Designing a minibinder against a MarR family regulator

Our target was a MarR family transcriptional regulator from Erythrobacteraceae.

Target sequence: MSEPFGLPTGSLTVMALVEANPGSSQAALATQAGITGPSLVGILDELEKRGLVRRERSPTDRRRNMLVLTDEGKAMSERLFTAVDAIETPIREALGKEDYAQLIAALERAIAACVEGEDGR

Starting binder sequence: RLRLEFLRQGDVNFAFLFLEDEKGRQRPLAAAALDENGRSLRVSAQEENERGDFIFIFRDSEGRPIVVRVPPQ

Structure prediction before any mutation:
Amino acid sequence: MSEPFGLPTGSLTVMALVEANPGSSQAALATQAGITGPSLVGILDELEKRGLVRRERSPTDRRRNMLVLTDEGKAMSERLFTAVDAIETPIREALGKEDYAQLIAALERAIAACVEGEDGR
Amino acid sequence: RLRLEFLRQGDVNFAFLFLEDEKGRQRPLAAAALDENGRSLRVSAQEENERGDFIFIFRDSEGRPIVVRVPPQ
């Protein structure tokens, strides 16, 4: 996919994971993102160079860092979420608003049926 | 051809709808999510990682991201 503002592929995923998982190790972040450790390091280095992510020392282990989004990183993440078109745009245009809403509602009903079945599996 | 996948991560349940072409390439068309209280969460972004997995990013009621990785079939 494209990289608005010149960010490496995967930057949005990595920023979201950092925001959702404060204090996670780089190994855990790479696993969650489904990328290699070196790929994650490359993305993190670029995000840090751009001031979107910074490292803070762990209060419990001074050799470990904690990754956090900077204020600029939070703002960039929001801009990227706003700028990325919804995957649903082509099908919403093809079906029209009402039929598209019915599709989403049907998917939600299907989810609900699966959740109710979890009591008996 | 259409393909529907259900997935649970934590307390959130997902349904992903994919279009698969004759060559087996998959494209996401729609995604739905319900949290444990039945609240609808909307996908905020989607991208692919270096392995070709689909990455969907939702936001919970507090605005925190939920990242879901769906490997292609």
């Amino acid at each position: 996919m494209s990289e608005p503002f010149g960010l490496p592929t995967g930057s949005l995923t990595v920023m979201a994971l950092v925001e959702a998982n404060p204090g996670s190790s780089q190994a855990a972040l790479a696993t969650q993102a489904g990328i290699t450790g070196p790929s994650l390091v490359g993305i993190l280095d670029e995000l840090e160079k751009r001031g979107l992510v910074r490292r803070e020392r762990s209060p419990t282990d001074r050799r470990r860092n904690m990754l956090v989004l900077t204020d600029e990183g939070k703002a960039m993440s929001e801009r990227l979420f706003t700028a990325v078109d919804a995957i649903e745009t082509p099908i919403r245009e093809a079906l029209g608003k009402e039929d598209y809403a019915q599709l989403i509602a049907a998917l939600e009903r299907a989810i609900a049926a699966c959740v109710e079945g979890e009591d008996g599996r | 051809r259409l393909r529907l996948e259900f997935l649970r991560q934590g307390d959130v349940n997902f349904a992903f709808l994919f279009l698969e072409d004759e060559k087996g390439r998959q494209r996401p068309l729609a995604a739905a999510a319900l949290d444990e209280n039945g609240r609808s969460l909307r996908v905020s972004a989607q991208e692919e990682n270096e392995r070709g997995d689909f990455i969907f990013i939702f936001r919970d009621s507090e605005g925190r991201p939920i990242v879901v990785r769906v490997p292609p079939q």

Nobody measured binding here; every structure and every outcome came from a computational prediction.

The first mutant was R8K+L29V+V43L. On the binder's third strand, L29 rested against target I91, while R8 and V43 had no lasting contact with the target. These mutations likely made a tighter binder than the start, and all three were carried forward in the working design. V29 kept I91 and added a backbone hydrogen bond to target Y100, and L43 reached target A86 and I87. The extra nonpolar contact may have helped, though no single mutation could be credited.

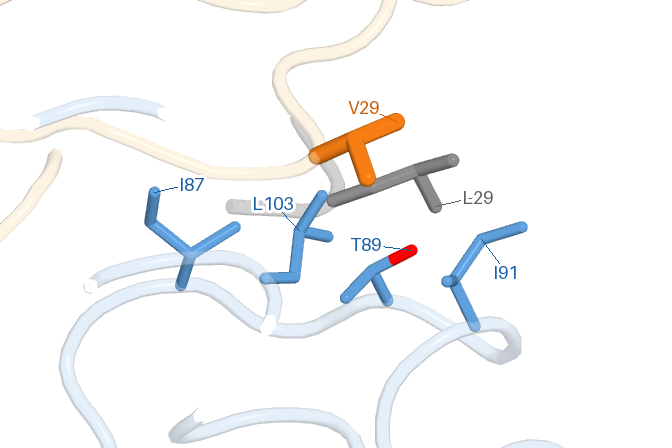
L29V, with the old side chain in gray, the new one in orange, and target I87, T89, I91 and L103 in blue. Here and below, any dashes link polar atoms that lie close in one sampled model; only those that persist from model to model count as bonds in the text.

Next came P28Q+L34M+E50L. Binder P28 lay on target I87 and L34 on target E108 and I111, while the loop residue E50 touched target I35 and hydrogen-bonded to S39 and the T36 backbone. Predicted binding trailed far behind that of the working design. M34 kept its partners, but Q28 left I87 and L50 traded its hydrogen bonds for contact with target T9, so those two were the likelier culprits.

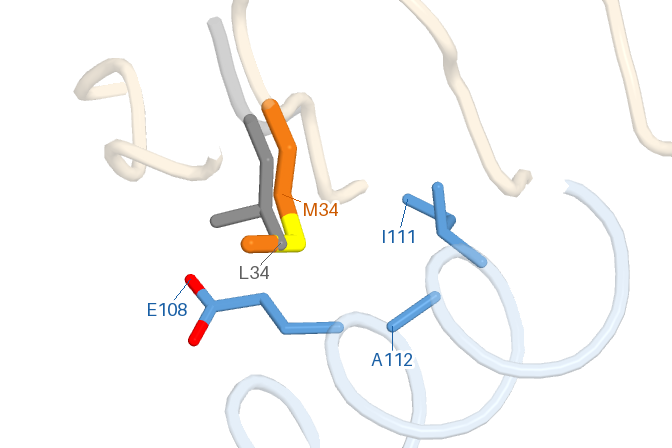
L34M beside target E108, I111 and A112.

L34Y put an aromatic ring in place of that third-strand leucine lying across target E108 and I111. In the model, this mutant engaged the target less strongly than the working design did. The tyrosine touched target I111 and A112, and binder A30 and A32 lost target L103 and L107, suggesting that the ring nudged the strand off the helix.

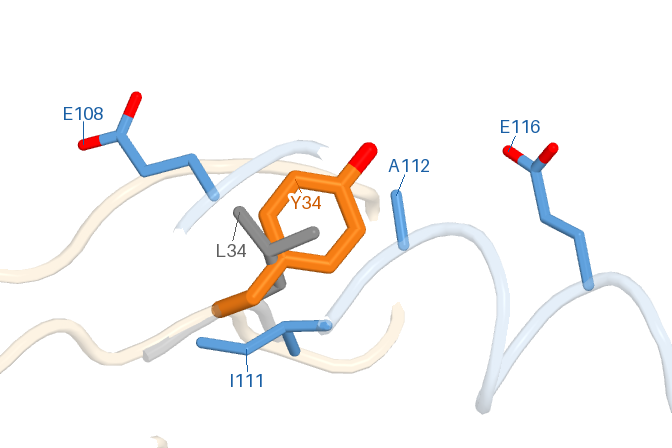
L34Y with target E108, I111, A112 and E116.

In F6L+E48L+P65K, the original F6 covered target A110, I111 and C114, E48 grazed target T9, and P65 sat on target A16, E19 and A20. The combination likely made a much looser binder. K65 formed salt bridges with target E19 and E78, but L6 retained only C114. The new charge pairs perhaps could not repay the loss of the ring's coverage or the proline's rigidity.

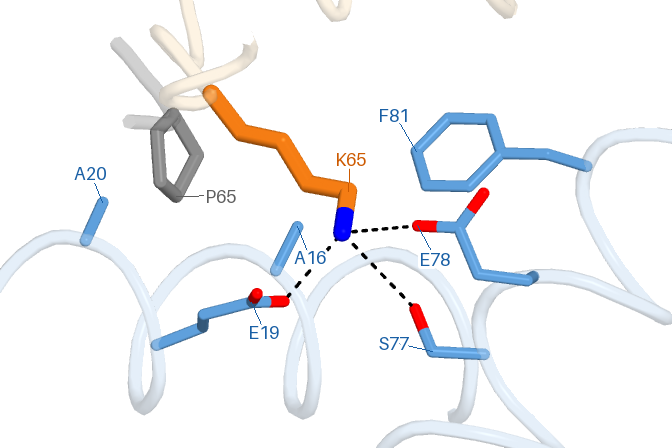
P65K among target A16, E19, A20, E78 and F81.

L34R+Q46W+R69E changed the leucine on target E108 and I111, the glutamine on target I87, and an arginine that touched target G34 and hydrogen-bonded to the Q32 backbone. Computed binding fell far short of the working design's. The binder could not be placed reliably on the target, so there were no contacts to explain why.

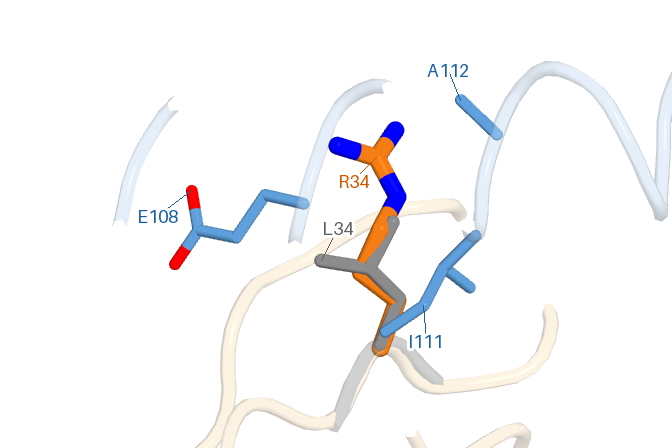
L34R with target E108, I111 and A112.

Then came A30L+L34N+P65I. Binder A30 touched target Y100 and L103, L34 touched target E108 and I111, and P65 touched target A16, E19 and A20. This mutant was predicted to engage the target far less strongly than the working design. L30 reached additional residues, including target I104 and L107, and I65 kept its partners, but N34 lost E108, and binder F6 and L17 lost target I111 and L103. Bulk at one spot may have pried its surroundings apart.

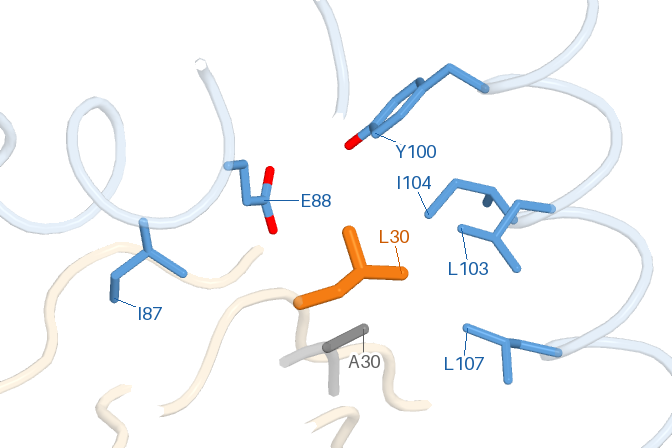
A30L among target E88, Y100, L103, I104 and L107.

P28G removed the third-strand proline that leaned on target I87. It likely loosened binding relative to the working design. The glycine only brushed target I91, and neighboring V29 lost its hold on target I91 and Y100. Proline restricts a backbone and glycine frees it, so the proline probably helped position this stretch.

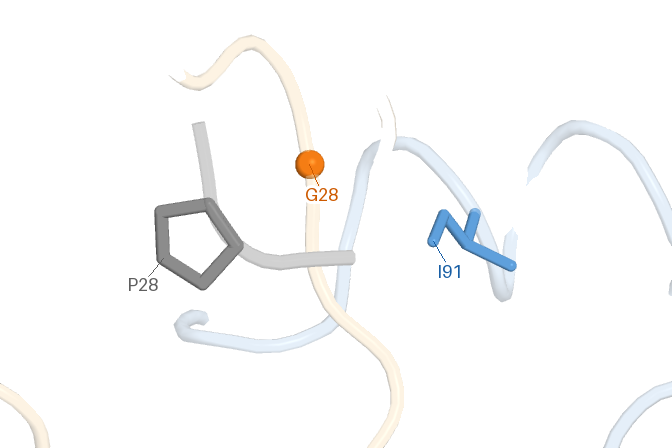
P28G near target I91, with the old binder laid onto the new pose.

F56M altered a fifth-strand residue that only skimmed target I87. Modelled binding lagged far behind that of the working design. The methionine found no stable partner, and binder P28, V29 and A30 all lost contacts. Direct contact explained little here; the ring may have supported the binder's own shape.

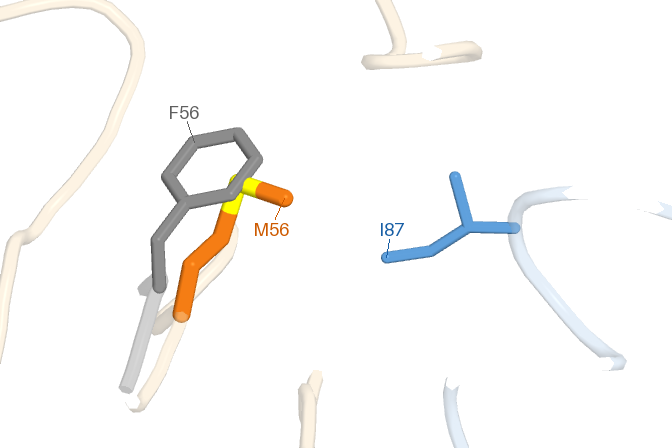
F56M beside target I87.

A30E+A32R+L43F replaced the alanine on target Y100 and L103, the alanine on target L107, and the leucine on target A86 and I87. The mutant was computed to engage the target less strongly than the working design. R32 made a salt bridge with target E88, but E30, although hydrogen-bonded to Y100, brought its negative charge close to that same glutamate. F43 kept only I87. Charged side chains plausibly suited this largely nonpolar patch poorly.

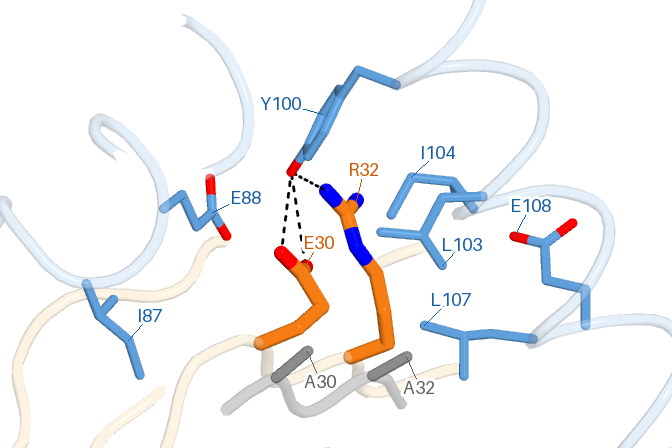
A30E+A32R with target E88, Y100, L103, I104 and L107.

E50R reversed the charge of the loop residue that met target I35, T36 and S39. The likely result was a looser binder than the working design. The arginine merely grazed S39. A carboxylate can accept hydrogen bonds from backbone amides and hydroxyls, whereas arginine's side chain is a donor, which probably made it a poor substitute.

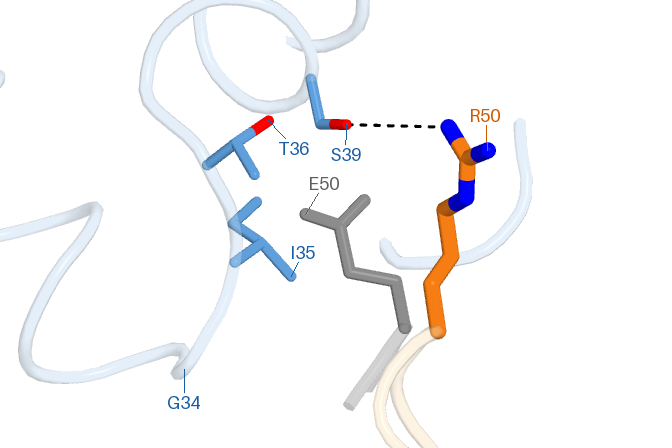
E50R beside target G34, I35, T36 and S39.

L34K+S44M+V67W changed the leucine on target E108 and I111, the serine on target F81, and the valine on target A16 and L17. Predicted binding was far below that of the working design. No trustworthy arrangement of the complex emerged, which left the cause open.

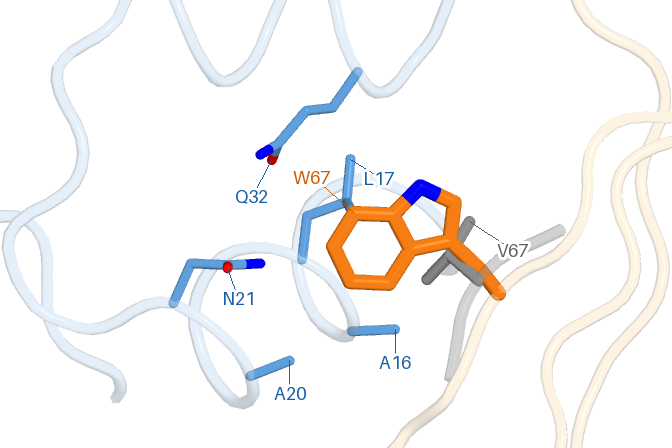
V67W with target A16, L17, A20, N21 and Q32.

In E5R+V29L+L34R, the old E5 had no regular partner, V29 met target I91 and Y100, and L34 met target E108 and I111. In the prediction, this mutant engaged the target about as strongly as the working design, which stayed unchanged. R5 remained free, and L29 and R34 preserved their predecessors' contacts. Arginine's long stem could apparently stand in for leucine, and valine at 29 seemed not to be essential.

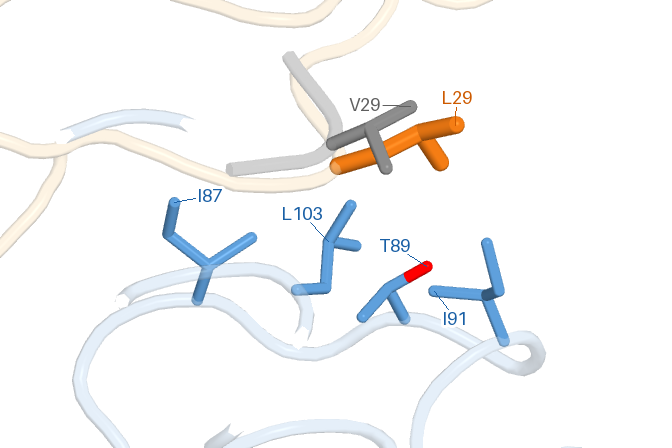
V29L near target I87, T89, I91 and L103.

E47F replaced a fourth-strand glutamate that lay against target G10 and L12 and hydrogen-bonded to the side chain and backbone of T13. It likely made the binder much looser than the working design. The ring touched L12 and T13 without those hydrogen bonds, and binder P28, L43 and S44 lost target I87, A86 and F81, respectively. Such scattered losses suggested that its rigid bulk shifted the binder.

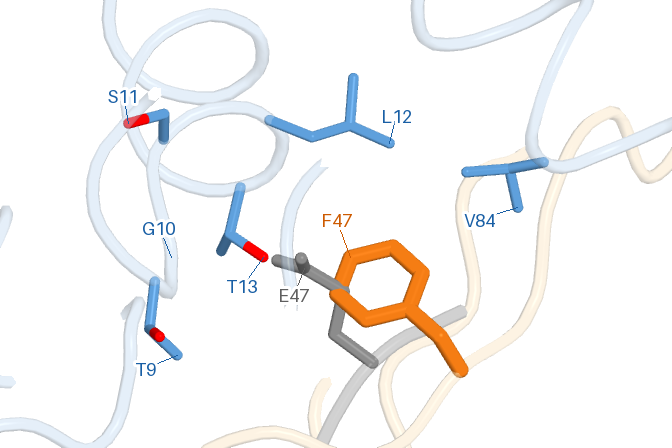
E47F among target G10, L12, T13 and V84.

F6D+R42E+E47D changed the phenylalanine on target A110, I111 and C114, an arginine with no persistent contact, and the glutamate on target G10, L12 and T13. Computed binding trailed that of the working design. D47 kept the hydrogen bonds to T13 but lost G10 and L12, and neither D6 nor E42 held the target. Losing nonpolar contact was a plausible cause, though the mutations' effects could not be separated.

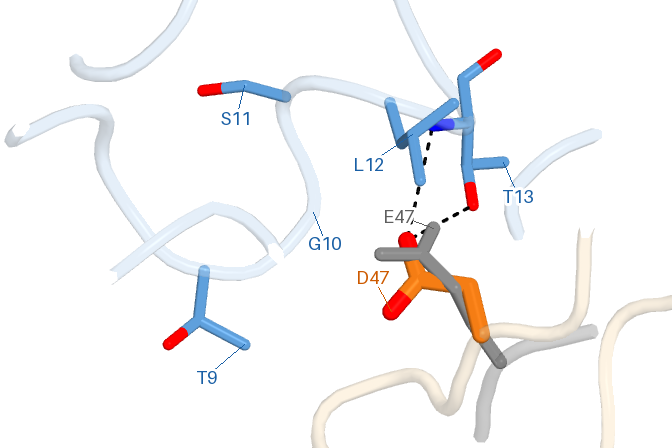
E47D beside target G10, S11, L12 and T13.

L34T shortened the side chain spanning target E108 and I111. This mutant was predicted to hold the target less strongly than the working design did. Threonine kept E108 but missed I111, and binder P28 lost target I87. Like tyrosine, it seemed the wrong shape to meet both partners.

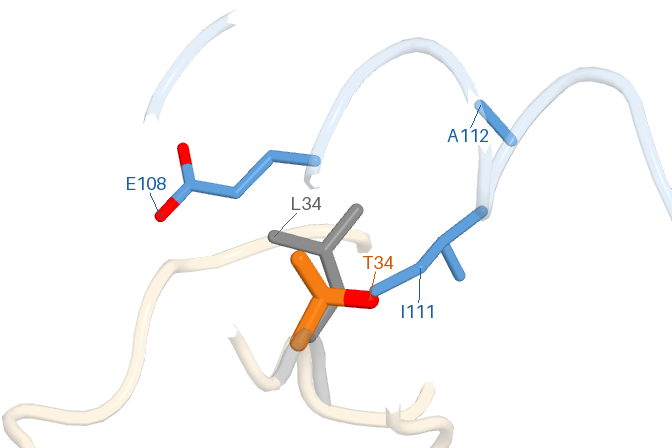
L34T with target E108, I111 and A112.

E47L returned to the glutamate that touched target G10 and L12 and hydrogen-bonded to T13. It likely made a tighter binder, and it joined the working design. Leucine kept L12 and gave up the hydrogen bonds, binder I55 eased away from T13, and binder R59 switched its salt bridge from target E19 to E78. Leucine may have avoided the cost of partly burying a charge without imposing phenylalanine's bulk.

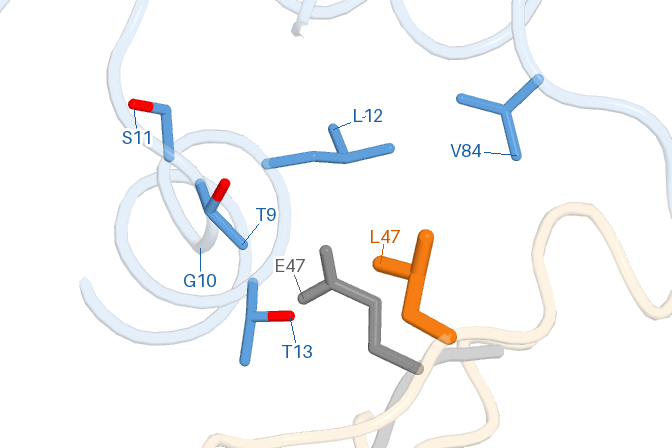
E47L among target G10, L12, T13 and V84.

Q46Y changed the adjacent glutamine, which rested on target I87. Predicted binding fell behind that of the updated working design. Tyrosine also rested on I87, so the contacts did not explain the difference.

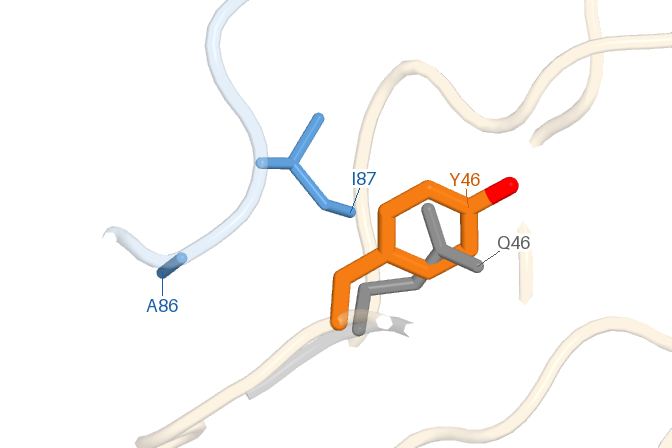
Q46Y beside target A86 and I87.

I55Y enlarged a fifth-strand residue that now only brushed target T13 and A33. In the model, the mutant engaged the target far less strongly than the working design. Tyrosine pressed on both and hydrogen-bonded to the target backbone at Q32, A33 and G34. However, binder N49 lost its bond to G34, and binder E50 lost target I35 and T36. The new interactions apparently displaced more useful ones.

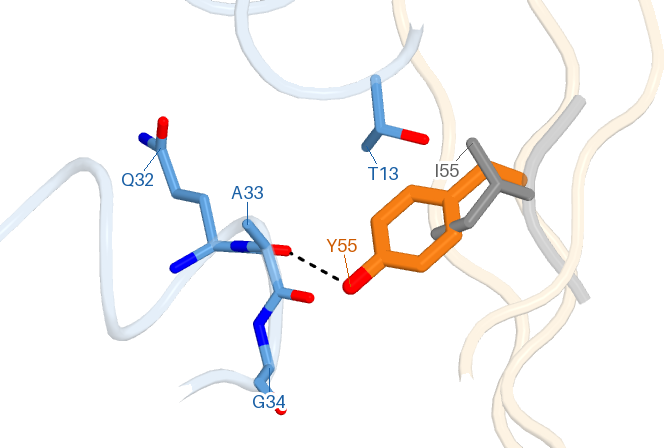
I55Y with target T13, Q32, A33 and G34.

The best design overall was therefore R8K+L29V+V43L+E47L. It was predicted to bind far better than the start, and its interface was modelled with confidence.

Final binder sequence: RLRLEFLKQGDVNFAFLFLEDEKGRQRPVAAAALDENGRSLRLSAQLENERGDFIFIFRDSEGRPIVVRVPPQ

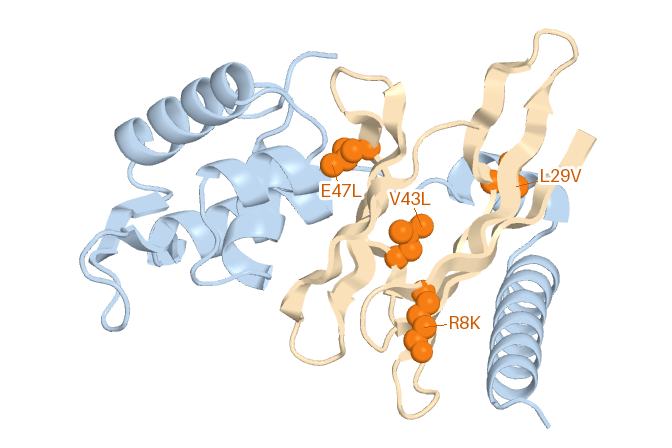
The whole final complex, with the target in pale blue, the binder in pale orange, and the side chains changed by R8K+L29V+V43L+E47L as orange spheres.

So what did this target want? The predictions favored strands presenting well-fitted, mostly nonpolar side chains to its helices. On the binder, that meant phenylalanine at 6 against target A110, I111 and C114, small residues at 30 and 32 against target L103 and L107, and a leucine-like reach at 34 to both target E108 and I111. It also meant proline at 28, leucine at 43 and glutamine at 46 around target I87, leucine at 47 against target L12, and phenylalanine at 56 despite its scant contact. The evidence for 6, 30, 32 and 43 came only from combined mutations. Along target A33 to S39, the predictions favored keeping the hydrogen bonds made by binder N49 and E50.

They disfavored aromatic rings at binder positions 34, 46, 47 and 55, threonine at 34, glycine at 28 and arginine at 50. They also argued against adding salt bridges or hydrogen bonds at the expense of contacts already in place.